Improving a Nanobody Against Barstar, One Replacement at a Time

The target is barstar, the barnase inhibitor, from Glycomycetaceae: MIDLDAMDEREFIAFVGRRPGMFTGRVTYDAVTSFLTGYARGAARNGGHGLDGLREWLLQRLGHGSPLGWPGIVLQLTFPDAEQLPTEFTPAQQETALRTLFDLLDAFLAERAATPD
The starting binder is a nanobody, numbered sequentially along the chain shown: QVQLQESGGGLVQAGGSLRLSCAASGRTFSLMNMGWFRQAPGKEREFVATIRWILSSTYYTDSVKGRFTISRDNAKNTVYLQMNSLKPDDTAVYYCAADIRLGRPLTNPNDVAYWGQGTQVTVSS

Structure prediction before any mutation:
């Protein structure tokens, strides 16, 4: 039996990455990042940390400014040679973007836990 | 706070092979772009090969394409440079390099945040 309420943030995000279909209808970058955006808003409205600090952390890894929200910055990191970010994803691009996303989220959450504000 | 330790250098005949290793300590190896630069006597340090943290994308200077292969092993916090078909012109001190910025490949020595101490590679004719 999986107890989602017993997981800390990093454990929960890792579980979402392993089983995204449990949380979204289609396993696509857009659906998964939309779910995570809603999760983060829910956490913030209830006194949790959610994904607080993620955009700033990603900007440091990007190495320059960006007008995009964190889902877009993840794509900039994933496809650094693209003049324009993909508007429609091939299955390979979906898999690549999702893998990059959860690798970055795990690294972020581990670092945030080791360096409390 | 990141320390990089190279190994695997040495003397080898032209046409031979060497494998360089760079072990990272301190900050996790998996959070950085990493690569290899080299410096021949009287020359500036130049880009050889780099690997991005994201997707393990690899980049090579033209003179080593097809002969050198960069790879990483996150379990060992180690990046490798497999050097095949070595030429006397490959003689240099080889430096491991790292930076926390993940967006661009690490090809400019001025962008490197952490350097190793270097390992000598000498290719005799």
């Amino acid at each position: 039996m999986i107890d989602l309420d017993a997981m800390d943030e990093r454990e929960f995000i890792a579980f979402v990455g392993r089983r995204p279909g449990m949380f979204t209808g289609r396993v696509t970058y857009d659906a998964v990042t939309s779910f995570l955006t809603g999760y983060a808003r829910g956490a913030a409205r209830n006194g949790g940390h959610g994904l607080d600090g993620l955009r700033e952390w990603l900007l440091q890894r990007l190495g320059h400014g960006s007008p995009l929200g964190w889902p877009g910055i993840v794509l900039q990191l994933t496809f650094p040679d693209a003049e324009q970010l993909p508007t429609e994803f091939t299955p390979a691009q979906q898999e690549t973007a999702l893998r990059t996303l959860f690798d970055l989220l795990d690294a972020f959450l581990a670092e945030r836990a080791a360096t409390p504000d | 706070q990141v320390q990089l330790q190279e190994s695997g250098g040495g003397l080898v005949q032209a046409g031979g092979s060497l494998r360089l290793s760079c072990a990272a300590s301190g900050r996790t190896f998996s959070l950085m772009n990493m690569g290899w630069f080299r410096q021949a006597p009287g020359k500036e340090r130049e880009f050889v090969a780099t690997i991005r943290w994201i997707l393990s994308s690899t980049y090579y200077t033209d003179s080593v394409k097809g002969r050198f292969t960069i790879s990483r092993d996150n379990a060992k916090n180690t990046v490798y440079l497999q050097m095949n078909s070595l030429k006397p012109d490959d003689t240099a001190v080889y430096y491991c390099a790292a930076d926390i910025r993940l967006g661009r490949p690490l090809t400019n020595p001025n962008d490197v945040a952490y350097w190793g101490q270097g390992t000598q590679v000498t290719v005799s004719s």
Every structure described here was modelled and every effect on binding was computed; none of it was measured in a laboratory.

Trial 1. The first replacement was I54E, in the nanobody's second binding loop, CDR2. In the starting design, I54 packed against L77 and T100 of the target, both in helices. The change was predicted to weaken binding greatly, so the starting design remained the best design so far. The model could not place E54 reliably, so no new contacts can be described. A likely reason is that glutamate puts a negative charge where a greasy side chain had been resting against a leucine.

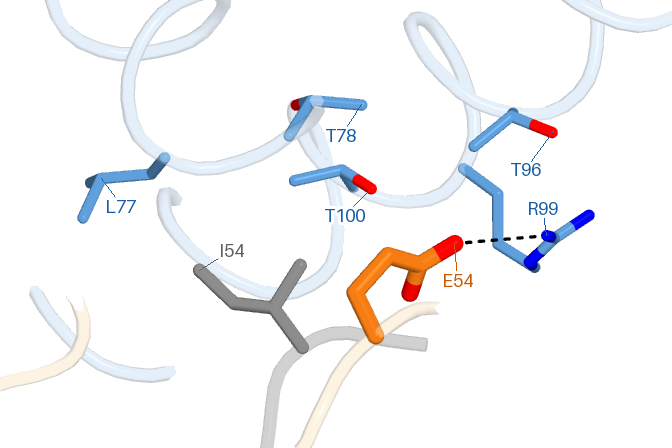
I54E, with the old side chain in gray, the new one in orange and the target's L77, T78, T96, R99 and T100 in blue. Each close-up shows one of several predicted models, with close polar atoms joined by dashes; the text goes by what most predictions agree on, which may be fewer bonds.

Trial 2. The next replacement was I54L, at the same CDR2 position and again starting from I54 packed on the target's L77 and T100. Leucine is as greasy as isoleucine and has the same number of atoms, but branches at a different point. The model predicted another large loss, and the starting design was kept. L54 had no trustworthy placement, so the contacts do not explain the result. The site may be sensitive to side-chain shape as well as to greasiness.

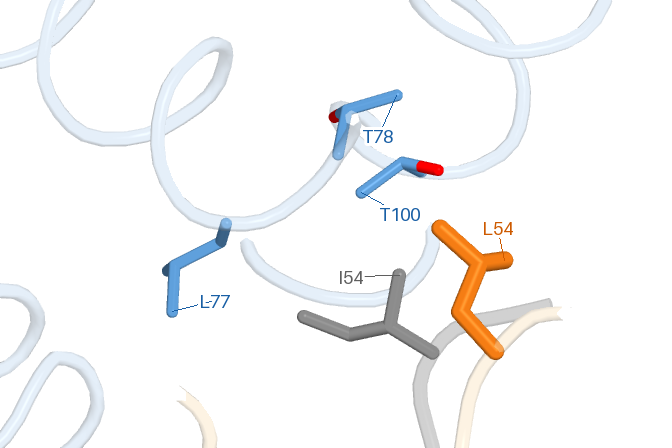
I54L beside the target's L77, T78 and T100.

Trial 3. Two replacements were made together, L31N + R101I. L31, in CDR1, only grazed the target's A107 and E111, while R101, in CDR3, packed on G63. The pair was predicted to strengthen binding, and the design carrying N31 and I101 became the best design so far. N31 still made only light contact, now with A107. I101 packed on both R61 and G63 of the target, and the side chain of the binder's R104 gained a hydrogen bond to the backbone of G63. Removing a positive charge from the neighborhood of the target's R61 may have helped, but the trial cannot divide the gain between the two replacements.

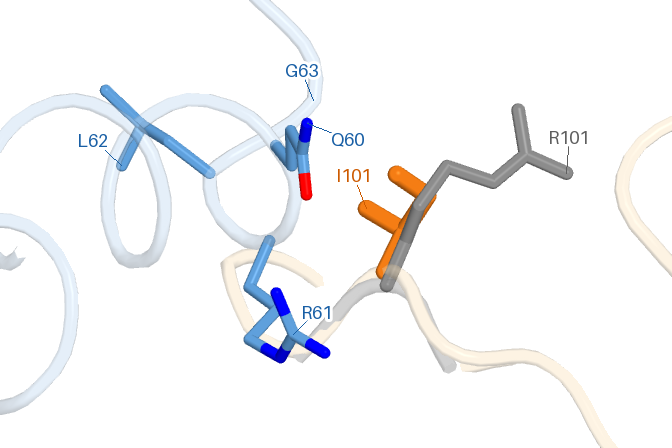
R101I near the target's Q60, R61, L62 and G63.

Trial 4. The replacement was I101Y, which put a larger, aromatic side chain in CDR3 where I101 had packed on the target's R61 and G63. The variant was less likely to bind, by the model, and the best design so far kept I101. Y101 still packed on G63 but no longer on R61, and the hydrogen bond from R104 to the backbone of G63 disappeared. Tyrosine's bulk may have disturbed this part of the loop.

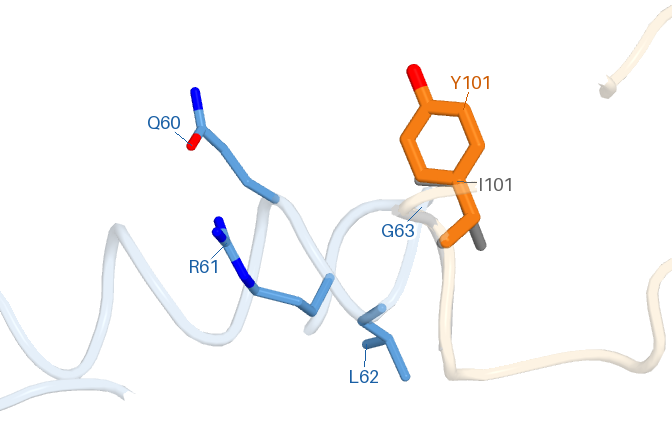
I101Y near the target's Q60, R61, L62 and G63.

Trial 5. The trial combined R52N + L102F. In CDR2, the side chain of R52 made a hydrogen bond to the backbone of the target's L77 and packed on P80. In CDR3, L102 packed on R61 and shared a backbone-to-backbone hydrogen bond with it. The pair brought a large predicted loss and was not carried forward. N52 had no lasting contact with the target. F102 kept both links to R61 and added packing on L77 and L104, while I101 no longer packed on R61. Asparagine is much shorter than arginine and may not reach as far, though F102 could equally have contributed to the loss.

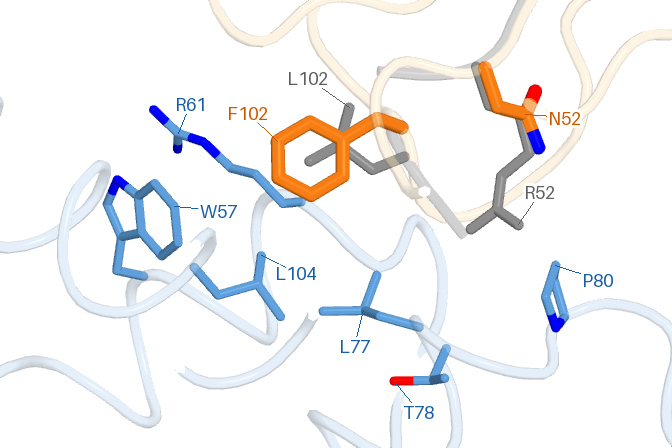
R52N and L102F with the target's W57, R61, L77, T78, P80 and L104.

Trial 6. Two neighbors in CDR3 were changed, I101S + L102Y. I101 had packed on the target's R61 and G63, and L102 had held R61 through packing and a backbone hydrogen bond. Binding was predicted to weaken greatly, so both original residues stayed. S101 made only passing contact with Q60, R61, L62 and G63. Y102 kept its links to R61 and also packed on L77. The binder's G103 gained a backbone hydrogen bond with L62, but R104 lost its bond to G63. Small, polar serine offers little surface for packing, which may be part of the reason.

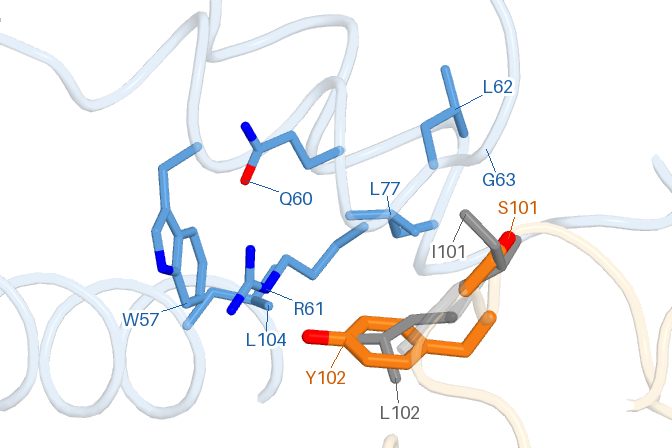
I101S and L102Y with the target's W57, Q60, R61, L62, G63, L77 and L104.

Trial 7. The replacements were R52G + L102I. R52 was again the residue bonded through its side chain to the backbone of L77 and packed on P80, and L102 the one packed on R61 and bonded to its backbone. The model predicted a large loss, leaving the best design so far unchanged. G52, with no side chain to extend, had no steady contact with the target. I102 preserved both of L102's links to R61, yet I101 stopped packing on R61 and the R104 bond to G63 was lost. Losing the arginine side chain is a plausible cause, but the pair does not isolate it.

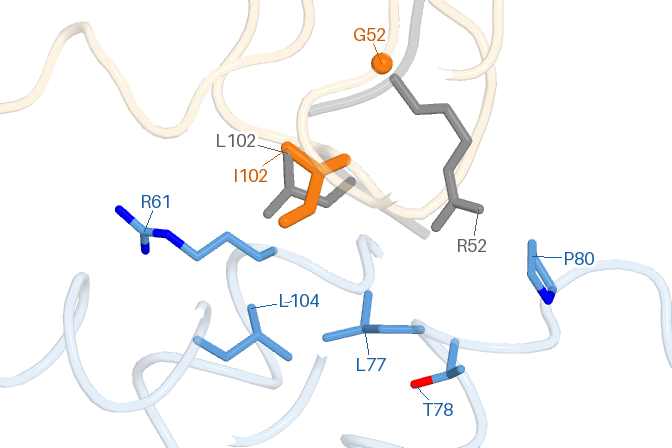
R52G and L102I with the target's R61, L77, T78, P80 and L104.

Trial 8. This trial joined L55F + I101P. In the best design so far, L55, in CDR2, packed on the target's T96, and I101, in CDR3, packed on R61 and G63. The double variant was far less likely to bind, by the model, and was set aside. Neither new side chain could be positioned with confidence, so the contacts do not show which was responsible. Proline restricts the backbone and may have suited the CDR3 loop poorly.

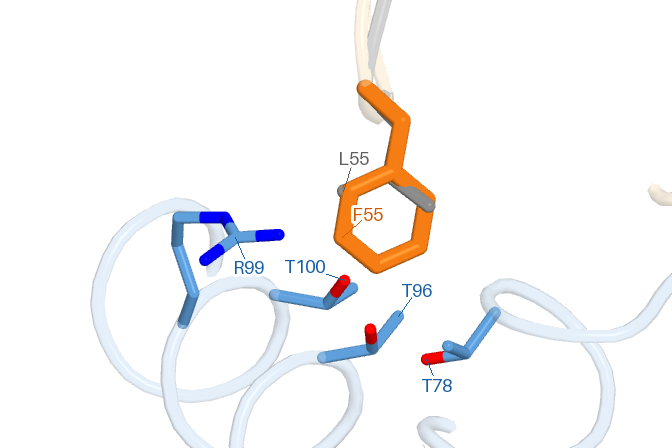
L55F laid onto the earlier design's pose, with the target's T78, T96, R99 and T100.

Trial 9. The replacement was Y59L, near the end of CDR2, where Y59 only brushed against the target's D81. The predicted effect on binding was close to nil, and Y59 was retained. L59 had no steady contact with the target, and R104 lost its hydrogen bond to the backbone of G63. Since Y59 had contributed so little contact, its removal may simply have had little to cost.

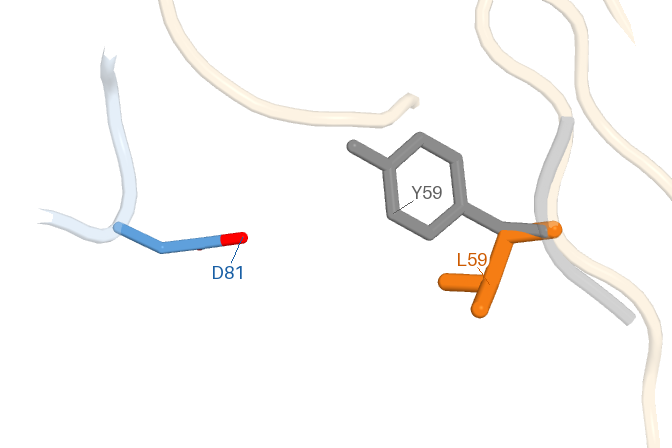
Y59L near the target's D81.

Trial 10. The replacement was G103A, adding a single methyl group in CDR3. G103 had a backbone-to-backbone hydrogen bond with the target's R61. Predicted binding was essentially unchanged, and the best design so far kept its glycine. A103 preserved that bond and packed on L62, but I101 no longer packed on R61 and R104 lost its bond to G63. The small gain in contact may have been offset by these losses.

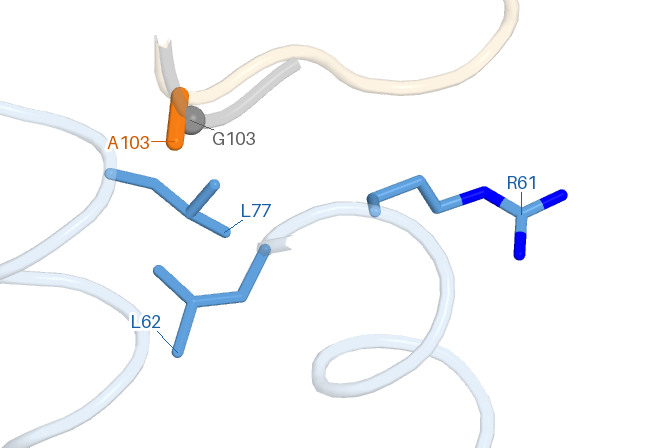
G103A near the target's R61, L62 and L77.

Trial 11. The trial paired I101S + N110D, both in CDR3. I101 packed on the target's R61 and G63, whereas N110 had no steady contact with the target. A large loss was predicted, and neither replacement was kept. S101 touched R61, L62 and G63 only lightly, the R104 bond to G63 vanished, and D110 remained without steady contact. The loss of greasy packing at position 101 is the more visible change, although an indirect effect of D110 cannot be excluded.

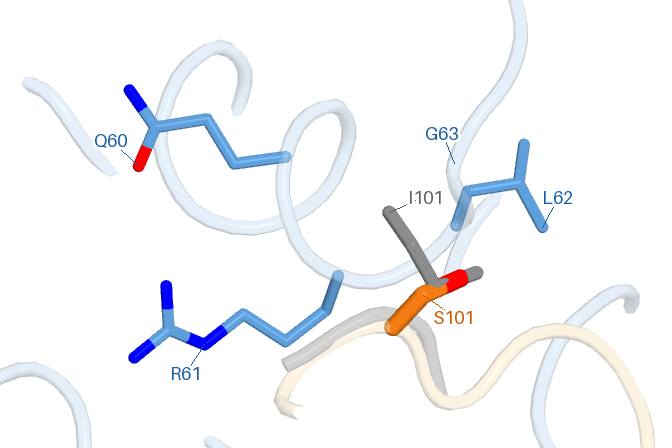
I101S near the target's Q60, R61, L62 and G63.

Trial 12. Two CDR2 residues were replaced, R52Y + I54V. R52 bonded to the backbone of L77 and packed on P80; I54 packed on L77 and T100. Together the changes were predicted to weaken binding greatly, and the best design so far stood. Neither Y52 nor V54 had a dependable modelled position. Tyrosine lacks arginine's charge and valine is smaller than isoleucine, but the two effects cannot be separated.

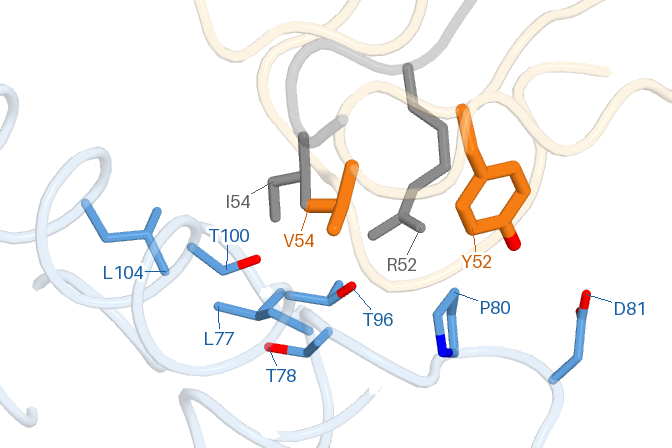
R52Y and I54V with the target's L77, T78, P80, D81, T96, T100 and L104.

Trial 13. The replacements were Y59H + L102F. Y59 merely skimmed the target's D81, while L102 packed on R61 and bonded to its backbone. The model expected a large loss, so neither was carried forward. H59 had no steady contact. F102 kept its links to R61 and also packed on W57, L77 and L104, while I54 shifted its packing from L77 to L104 and I101 lost its packing on R61. The bulkier phenylalanine may have gained contacts of its own at its neighbors' expense.

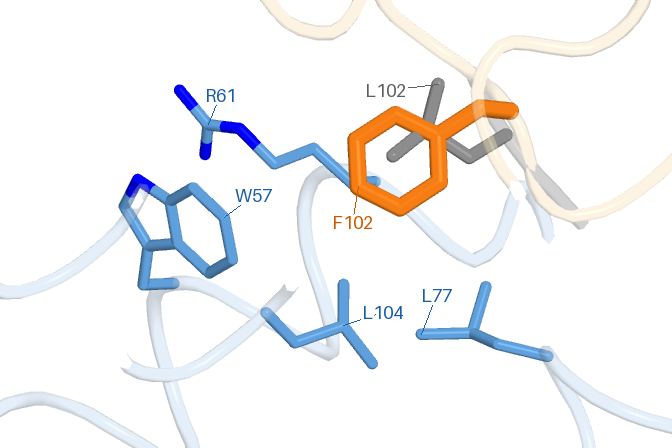
L102F with the target's W57, R61, L77 and L104.

Trial 14. The replacement was G103K, which put a long, positively charged side chain where glycine had offered only a backbone hydrogen bond with the target's R61. This was predicted to strengthen binding, and the design with N31, I101 and K103 became the best design so far. K103 packed on L62 and P80 and formed a hydrogen bond to H64. The backbone bond with R61 was no longer seen, nor was the R104 bond to G63. Lysine's length and polar tip probably allowed contacts that compensated for both.

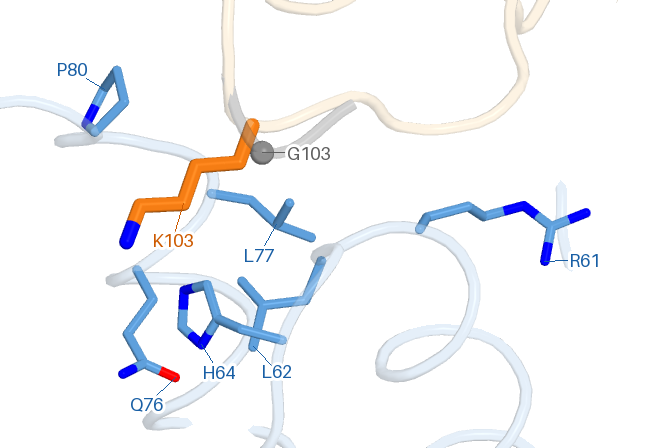
G103K with the target's R61, L62, H64, Q76, L77 and P80.

Trial 15. The trial combined R52Y + L55T in CDR2. R52 bonded to the backbone of L77 and packed on P80, and L55 packed on T96. The pair carried a large predicted loss, so R52 and L55 remained. Neither Y52 nor T55 was placed reliably. Threonine is smaller and more polar than leucine, which may have reduced packing, but the share owed to each replacement is unknown.

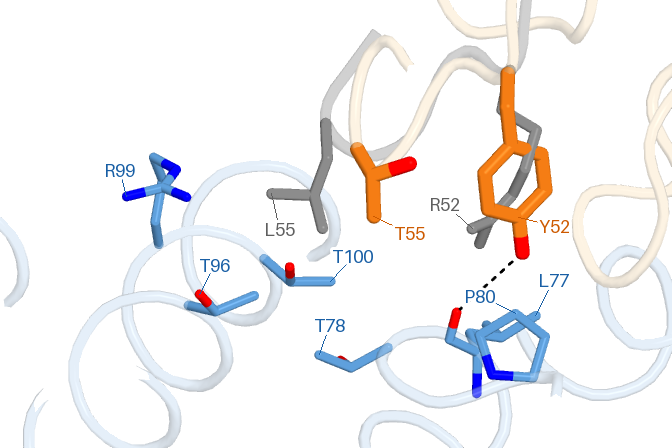
R52Y and L55T with the target's L77, T78, P80, T96, R99 and T100.

Trial 16. The replacement was L102P, at the CDR3 residue that packed on the target's R61 and shared a backbone hydrogen bond with it. Binding was predicted to weaken greatly, and L102 was kept. P102 had no dependable placement. Proline stiffens the chain and lacks the usual backbone N–H, so it may be a poor match for a position that relies partly on its backbone.

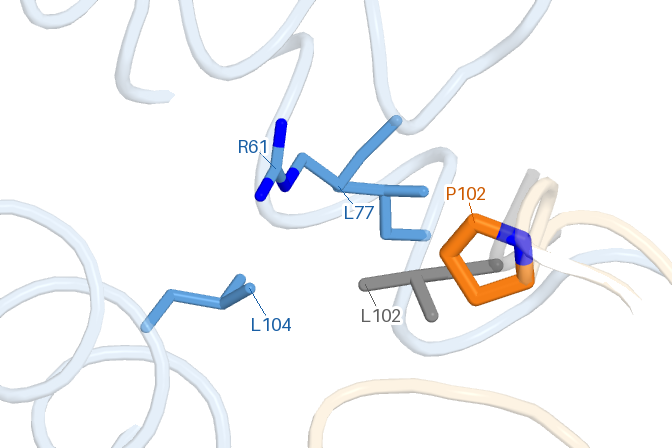
L102P near the target's R61, L77 and L104.

Trial 17. The replacements were I54T + L102M. I54 packed on the target's L77 and T100, and L102 held R61 by packing and a backbone bond. The double variant was far less likely to bind, by the model, and the best design so far was unchanged. Neither new residue could be located with confidence. Threonine brings a polar group to a greasy contact, a possible cause, though M102 may also have mattered.

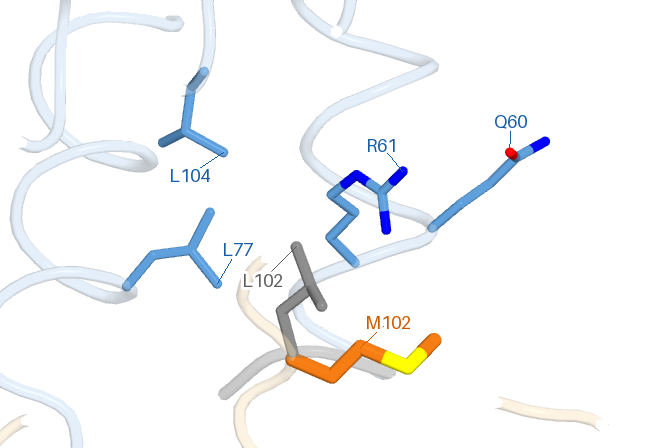
L102M near the target's Q60, R61, L77 and L104.

Trial 18. The last replacement was L102N, exchanging a greasy side chain for a polar one of similar size. L102 again packed on R61 and bonded to its backbone. The result was a large predicted loss, and L102 stayed. N102 kept both the packing and the backbone bond, so the listed contacts do not explain the drop. Leucine's greasy character may matter in a way they do not capture.

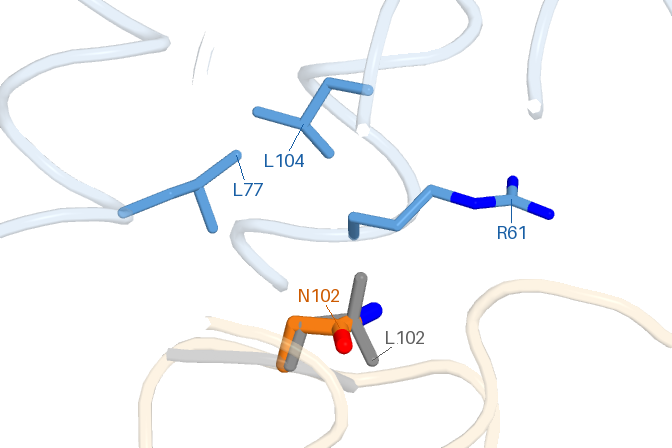
L102N near the target's R61, L77 and L104.

The overall best was therefore the design from trial 14, with L31N + R101I + G103K, predicted to bind far more strongly than the starting design: QVQLQESGGGLVQAGGSLRLSCAASGRTFSNMNMGWFRQAPGKEREFVATIRWILSSTYYTDSVKGRFTISRDNAKNTVYLQMNSLKPDDTAVYYCAADIILKRPLTNPNDVAYWGQGTQVTVSS

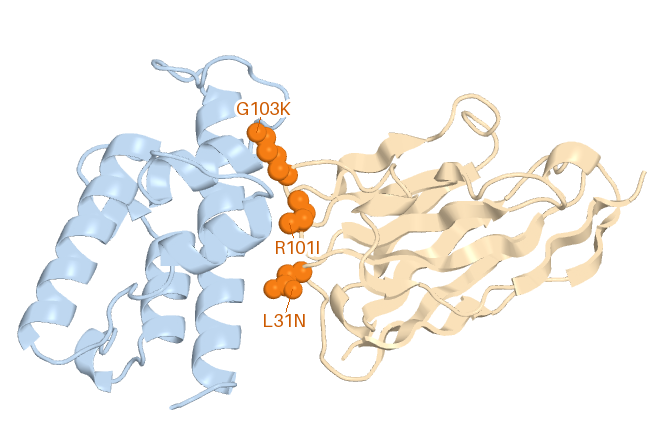
The whole final complex, with the target in pale blue, the binder in pale orange and the side chains that differ from the start as orange spheres.

What this target wants from a binder, as the predictions have it, is a close greasy fit flanked by a few well-placed polar groups. In CDR2, position 54 favors isoleucine against the target's L77 and T100: glutamate and leucine each brought a large predicted loss alone, and valine and threonine did so in pairs. Arginine at 52, reaching the backbone of L77 and packing on P80, and leucine at 55, near T96, also look worth keeping, but their replacements were tried only in company. W53, which packs on D103, L104 and A107 in the final model, was never varied.

In CDR3, position 102 favors leucine beside R61. Proline and asparagine failed there alone, and phenylalanine, tyrosine, isoleucine and methionine failed in pairs. Position 101 favors a greasy, moderately sized isoleucine; tyrosine was worse alone, while serine and proline appeared only in losing pairs. Position 103 favors a long, polar-tipped lysine that can reach H64, L62 and P80, whereas alanine made little difference. In CDR1, N31 forms a hydrogen bond to E111 in the final model, but its benefit was never separated from that of I101. Position 59 seems tolerant of leucine.

The predictions advise against charge or altered shape at 54, proline or polar side chains at 102, and extra bulk at 101. They also caution against judging a replacement by contacts alone: F102 gained contacts and N102 kept them, yet every variant containing either was predicted to bind much more weakly.